Side-chain replacements in a minibinder against a DIM6/NTAB family protein

The target was a conserved bacterial protein of the DIM6/NTAB family.

Target sequence: MPVSSDVYKQIGRTAAGSVCVVAAYDRVTDSVAALTASSFVTVSFDPPMVMFALQQSADSYTTIVSSKSFGVSMLAHPQSHVASQFARKGREKYEGAPFTNGQTLHVPLVPDALAQIECLTAQVFISGDHAIVVGLVEAAQTVAGEPLIYFNGKFGSFAPSPAA

Starting binder sequence: SDDDDRRNQRRAQRVALRTAQEAQGDDDPDNYVLVATQGADVDGYRRYRFIFVYTDPRTGRRYFNSVVVAVDADGNIYVLYLYVVRI

Modelled complex:
Amino acid sequence: MPVSSDVYKQIGRTAAGSVCVVAAYDRVTDSVAALTASSFVTVSFDPPMVMFALQQSADSYTTIVSSKSFGVSMLAHPQSHVASQFARKGREKYEGAPFTNGQTLHVPLVPDALAQIECLTAQVFISGDHAIVVGLVEAAQTVAGEPLIYFNGKFGSFAPSPAA
Amino acid sequence: SDDDDRRNQRRAQRVALRTAQEAQGDDDPDNYVLVATQGADVDGYRRYRFIFVYTDPRTGRRYFNSVVVAVDADGNIYVLYLYVVRI
Repeated sequence: MPVSSDVYKQIGRTAAGSVCVVAAYDRVTDSVAALTASSFVTVSFDPPMVMFALQQSADSYTTIVSSKSFGVSMLAHPQSHVASQFARKGREKYEGAPFTNGQTLHVPLVPDALAQIECLTAQVFISGDHAIVVGLVEAAQTVAGEPLIYFNGKFGSFAPSPAA
Repeated sequence: SDDDDRRNQRRAQRVALRTAQEAQGDDDPDNYVLVATQGADVDGYRRYRFIFVYTDPRTGRRYFNSVVVAVDADGNIYVLYLYVVRI
């Protein structure tokens, strides 16, 4: 028997995650569709693959799962305002939004992110009320800096353990 | 008009389904289920996205078939985009 909703939510608060903006161009509207995700993980080394999950009820769902390519921007610690912007807003969340184009796949990326990753969509898995999107990494750029972390309902930073 | 818009959407959906059928090599409409429709006006054209779930009857594998079509002022229909991904 599955756990209660409250227990499941507590599992989610207990899992620490990097914070990403996932974005693709929407060929219906000629605009960007984007969402904030904390489910990003690396999946495969050879070939280089990543994944994230998104709710089927998300405004950007249909565009993201039906796009040949998408961008993943792993946010830096000072960018919590960007994370909040794409977590909950309707069309206003795109106003003043500073996306740049990736040089390889021309996907939307967040400037100054800790990592900017350009993906081809390799597969989509339907899992409960979410989809898992697997991307083949065609290009990536990383910079030095501190990651934005999501834990226990709060944004934060990484603090390494003392050296043993 | 609203009647023209509904007629054009139905025509666009039929074109989108046929596009998916050609991509999959399966013309049996019973193997396709429409699961999403979007519409917007862009640059004087009405655009639609239709997503069909195709189930291959031989393997049971399923695919999104995403088709974007445009309808111009004269009612001509153009396929702008087809994308197929396994789910």

All structures and effects on binding were computed, not measured.

The first round made the replacement R86K on the binder's fourth strand, where Arg86 shared a backbone hydrogen bond with target Val124. The variant came out level in the prediction, and the starting design remained the incumbent. Lysine added a contact with target Gln123 and kept the hydrogen bond, which did not involve the side chain.

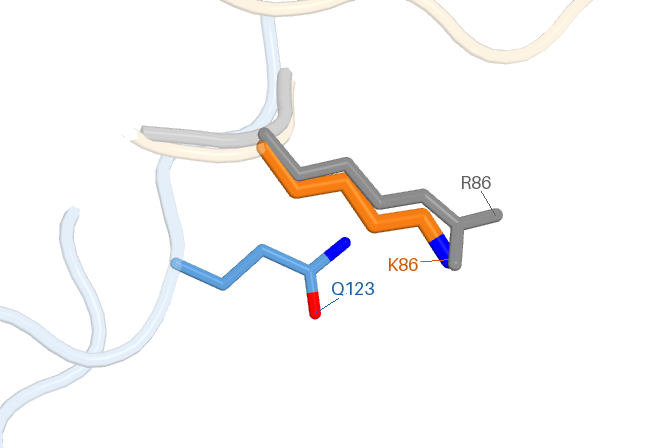
R86K beside target Gln123, with the old side chain in gray, the new one in orange and the target in blue. Throughout, dashed lines are the polar contacts of just the one model drawn; the discussion ignores those that don't recur across predictions.

Round two tried A40I on the first strand, where the small alanine rested against target Val28. This design was expected to be a weaker binder and was dropped. It could not be placed reliably on the target, so crowding by the larger, branched side chain is only a plausible explanation.

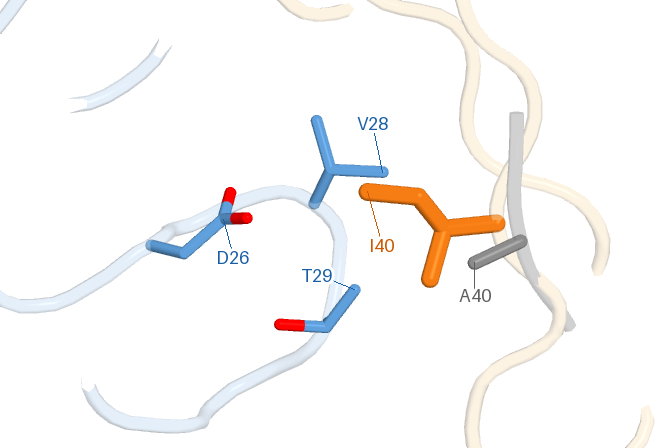
A40I laid onto the earlier design's pose, with target Asp26, Val28 and Thr29.

Next came R47I on the second strand. Binder Arg47 formed a salt bridge with target Asp30, hydrogen-bonded to the backbone of target Arg27 and lay against the adjacent Val28. The variant came out behind in the prediction, so arginine stayed. No dependable pose emerged, but isoleucine can make neither polar interaction, which probably accounted for the loss.

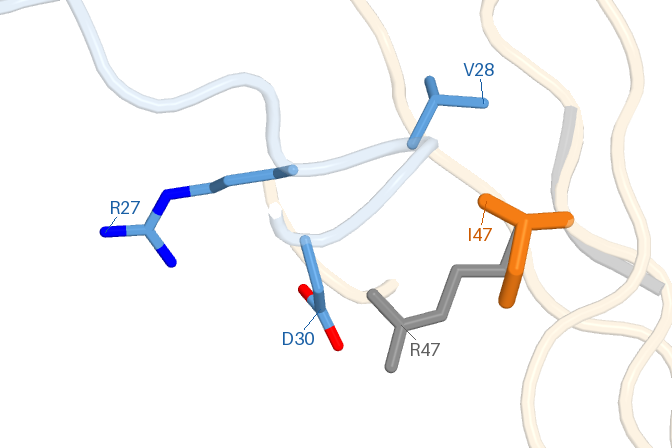
R47I superimposed on the earlier pose, with target Arg27, Val28 and Asp30.

Farther along that strand, I51V shortened an isoleucine that leaned on target Thr62. The result was expected to be a stronger binder and became the incumbent. Valine only grazed target Thr62 and Ser66. Meanwhile binder Arg49 traded its hydrogen bond to target Ser66 for a packing contact, and binder Val68 reached target Arg27. The smaller side chain may have let the neighboring sheet settle more comfortably.

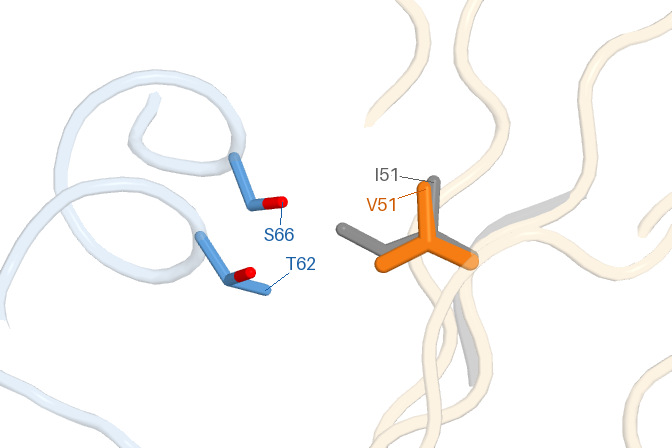
I51V with target Thr62 and Ser66.

In round five, V42Q replaced a first-strand valine that sat against target Thr29. It came out far behind in the prediction and was discarded. With no trustworthy pose to inspect, one can only infer that a long, polar glutamine was a poor substitute for a compact nonpolar contact with this target loop.

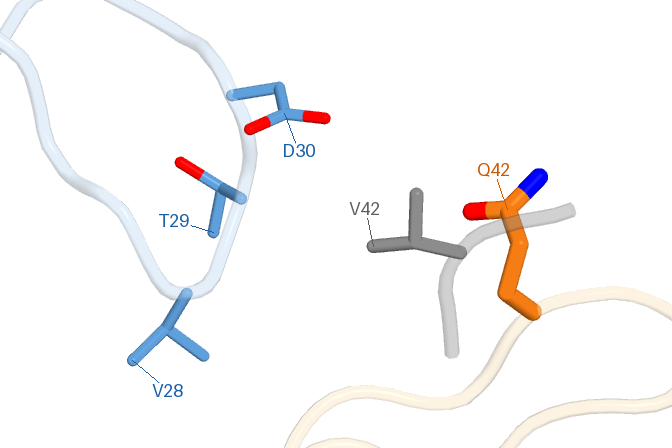
V42Q overlaid on the earlier pose, with target Val28, Thr29 and Asp30.

Round six made Y83F on the fourth strand. Tyr83 lay across target Ser66, Ser67 and Lys68 and hydrogen-bonded to the backbone of target Thr121. The variant was expected to be a much stronger binder and took over as the incumbent. Phenylalanine kept the ring contacts and met Thr121 through packing instead. A partly buried hydroxyl has to shed water and fit a strict geometry, and this one may have cost more than its hydrogen bond returned.

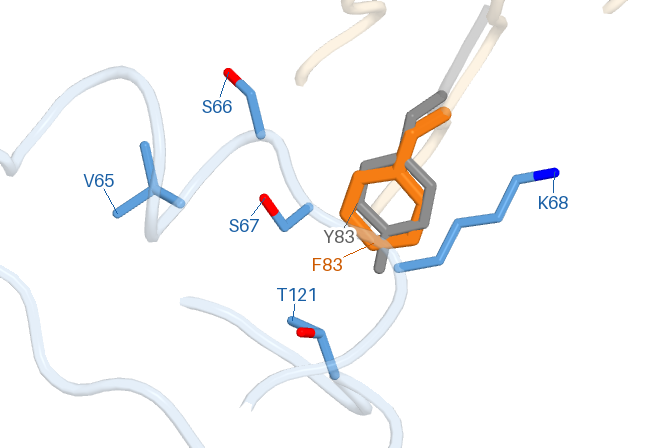
Y83F among target Val65, Ser66, Ser67, Lys68 and Thr121.

On the same strand, Y81D replaced a tyrosine that touched target Arg27 and Lys68 and hydrogen-bonded to the latter's backbone. This came out ahead in the prediction and was carried forward. Asp81 formed a salt bridge with Lys68, suggesting that a negative charge suited this basic patch. Elsewhere, binder Gln38 gained a hydrogen bond to target Thr63, binder Ala40 met target Thr29, and the backbone of binder Leu80 hydrogen-bonded to target Arg27.

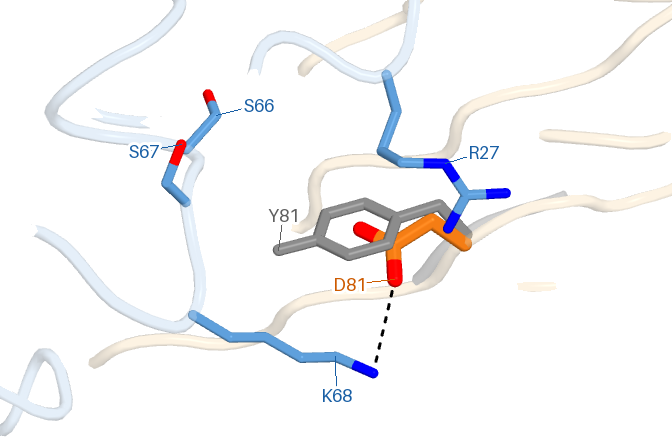
Y81D with target Arg27, Ser66, Ser67 and Lys68.

Round eight tested S66A on the third strand, where the binder's Ser66 happened to touch the target's Ser66. Predicted binding was essentially unchanged, and serine was retained. Alanine made the same contact, while binder Arg49 went back to hydrogen-bonding with the target serine. The binder's hydroxyl seemed dispensable in this design.

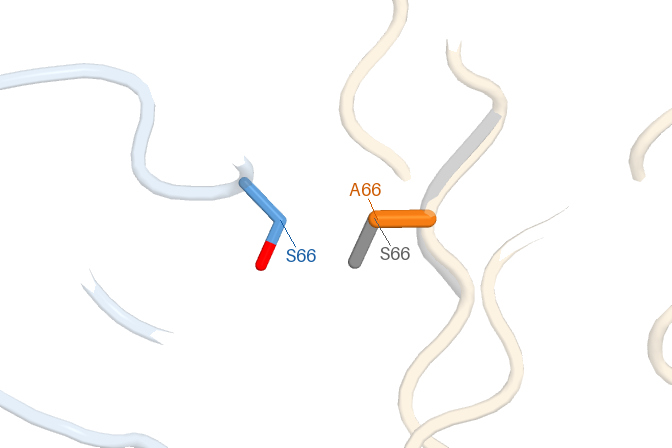
The binder replacement S66A opposite target Ser66.

At the binder's C-terminus, I87M replaced an isoleucine resting on target Val124 and Ile126. The prediction put it neither ahead nor behind, so the incumbent stood. Methionine brushed lightly along target residues Gln123 to Ile126, and binder Phe64 exchanged target Val65 for Val124. These small shifts may have offset one another.

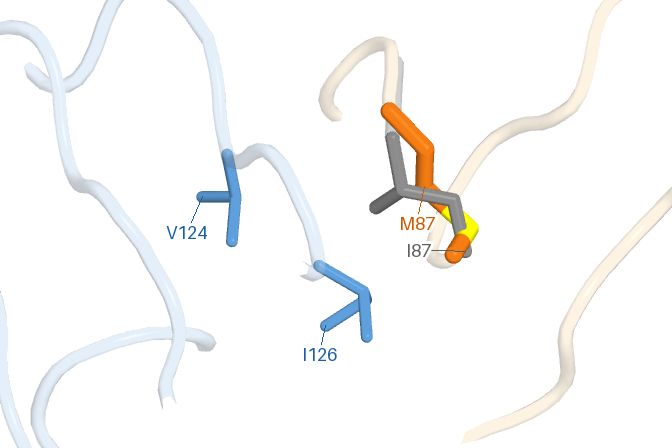
I87M beside target Val124 and Ile126.

Round ten, F83Y, put the hydroxyl back on the ring that contacted target Ser66, Ser67, Lys68 and Thr121. The reverted design was expected to be a weaker binder, and phenylalanine stayed. Tyrosine still lay on Ser66 through Lys68, but this time neither touched Thr121 nor hydrogen-bonded to it, again suggesting that the hydroxyl fitted poorly there.

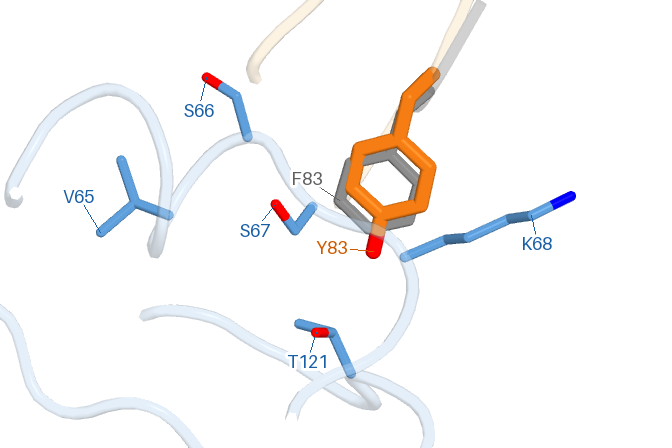
F83Y with target Val65, Ser66, Ser67, Lys68 and Thr121.

R47E then reversed the charge of binder Arg47, which still engaged target Asp30, Val28 and the Arg27 backbone while lying near Arg27's positive charge. The variant fell far behind in the prediction and was set aside. Its pose was uncertain, but glutamate would presumably face repulsion from Asp30, outweighing any attraction to Arg27.

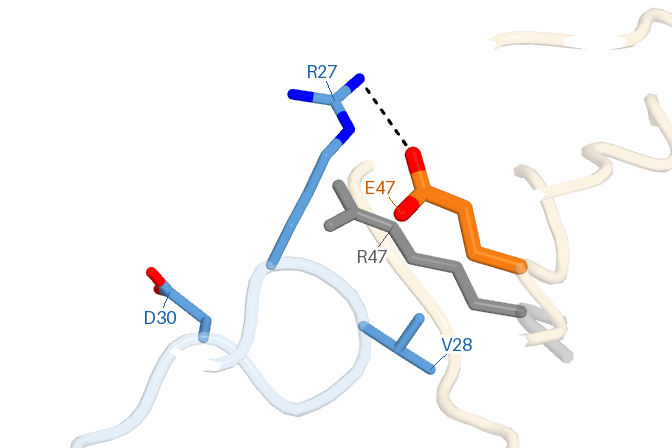
R47E near target Arg27, Val28 and Asp30.

Round twelve, R47M, exchanged the same arginine, with its salt bridge and hydrogen bond, for a long, uncharged side chain. This was expected to be a much weaker binder and was not kept. Methionine held on to target Val28 alone, and binder Val68 lost touch with target Arg27. Taken with isoleucine and glutamate, this suggested that the position depended on arginine's positive, hydrogen-bonding tip.

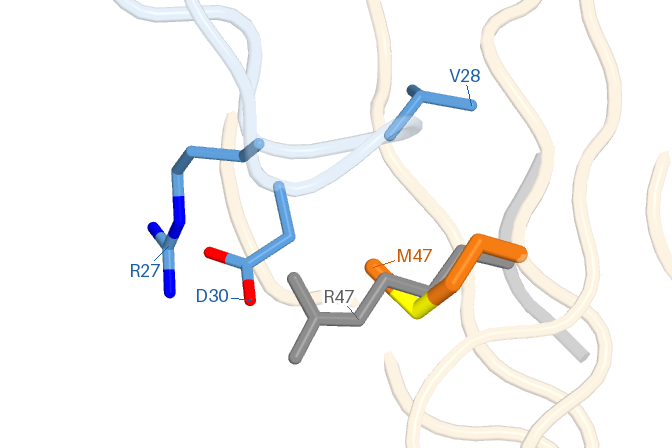
R47M with target Arg27, Val28 and Asp30.

R86P returned to the fourth-strand arginine whose backbone paired with target Val124. It came out about even in the prediction, leaving the incumbent in place. Proline touched target Gln123 and preserved the hydrogen bond, presumably through its carbonyl, since it has no amide hydrogen. As with lysine, the side chain appeared to matter little.

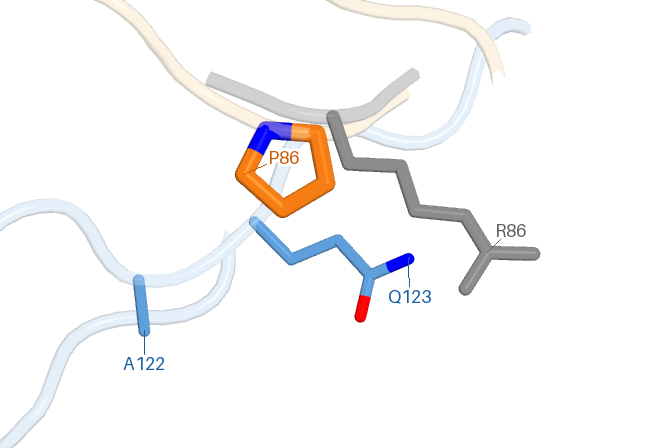
R86P beside target Ala122 and Gln123.

In round fourteen, F64W enlarged a third-strand ring that contacted target Val65 and Ile126. The variant came out ahead in the prediction and became the incumbent. Tryptophan gave up Ile126 but spread over Tyr61, Thr62 and Val65 on the target helix. It also hydrogen-bonded to target Ser66, as did the binder's own Ser66. A broad ring carrying a hydrogen-bond donor probably suited this partly polar surface.

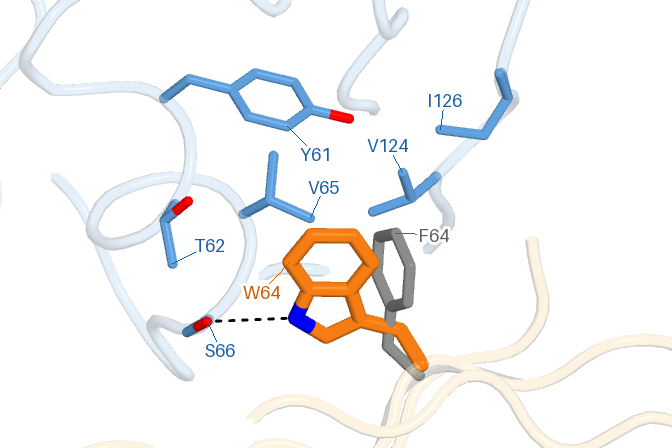
F64W among target Tyr61, Thr62, Val65, Ser66, Val124 and Ile126.

R6D reversed a charge on the binder's first helix, where Arg6 had no persistent contact with the target. The design was expected to bind about as well as the incumbent and was not adopted. Aspartate made no lasting contact either, consistent with a position outside the interface.

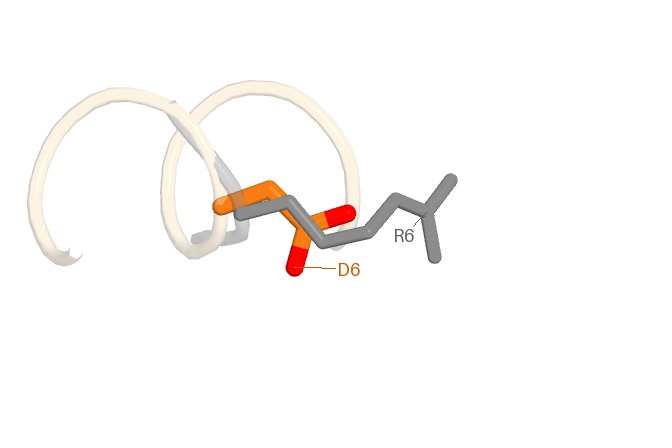
R6D, with no target residue near enough to be drawn.

Round sixteen made R49S on the second strand, where Arg49 formed a salt bridge with target Asp26 and lay against target Val28 and Ser66. In the prediction it came out far behind, so arginine was kept. The complex could not be modelled with confidence, but serine is uncharged and was probably too short to reach those partners.

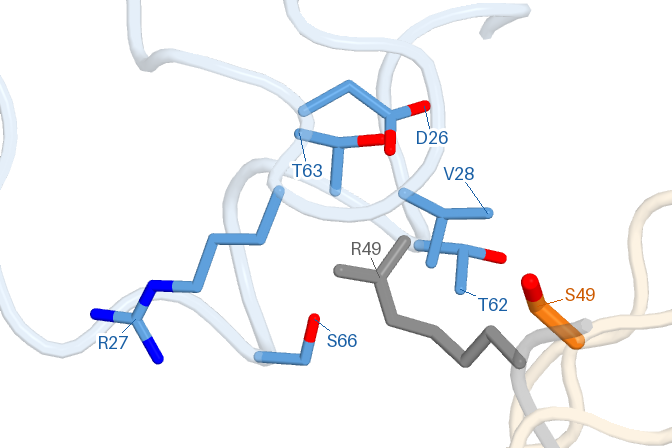
R49S with target Asp26, Arg27, Val28, Thr62, Thr63 and Ser66.

I87L swapped the terminal isoleucine, still on target Val124 and Ile126, for its isomer. Expected binding hardly moved, and the incumbent held. Leucine made the same contacts, although binder Trp64 slipped off target Thr62. Together with methionine, this suggested that the site tolerated differently shaped nonpolar side chains.

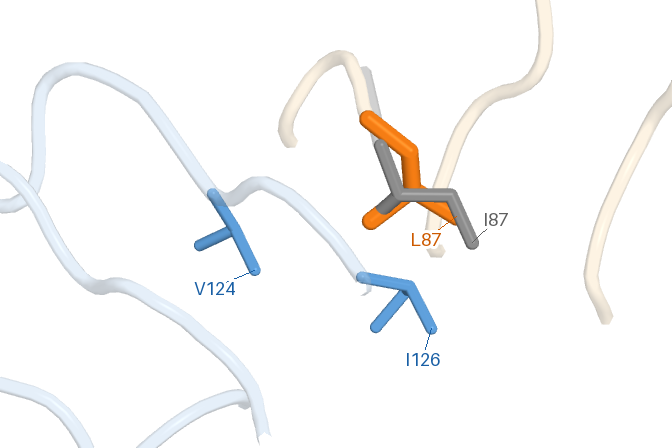
I87L beside target Val124 and Ile126.

The best design overall was that of round fourteen, carrying I51V, F64W, Y81D and Y83F. It was expected to be a much stronger binder than the starting design, and its interface was predicted with confidence.

Final binder sequence: SDDDDRRNQRRAQRVALRTAQEAQGDDDPDNYVLVATQGADVDGYRRYRFVFVYTDPRTGRRYWNSVVVAVDADGNIYVLDLFVVRI

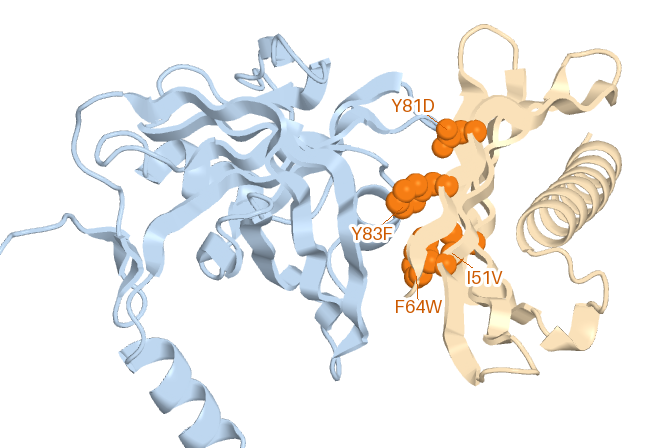
The whole final complex, with the target in pale blue, the binder in pale orange and the side chains that differ from the start as orange spheres.

Against this target, the predictions favored a binder sheet that held the stretch from target Asp26 to Asp30 with arginines at positions 47 and 49, each paired with an aspartate, and with compact nonpolar residues at 40 and 42. Along the target helix and the loop after it, they favored tryptophan at binder position 64, valine over isoleucine at 51, phenylalanine at 83, and aspartate at 81 facing target Lys68. Binder position 87 accepted each nonpolar side chain tried, and the replacements at 6, 66 and 86 made little difference. The predictions argued against giving up Arg47 or Arg49, and against placing a bulky branched residue at 40, a long polar one at 42, or a hydroxyl on the ring at 83.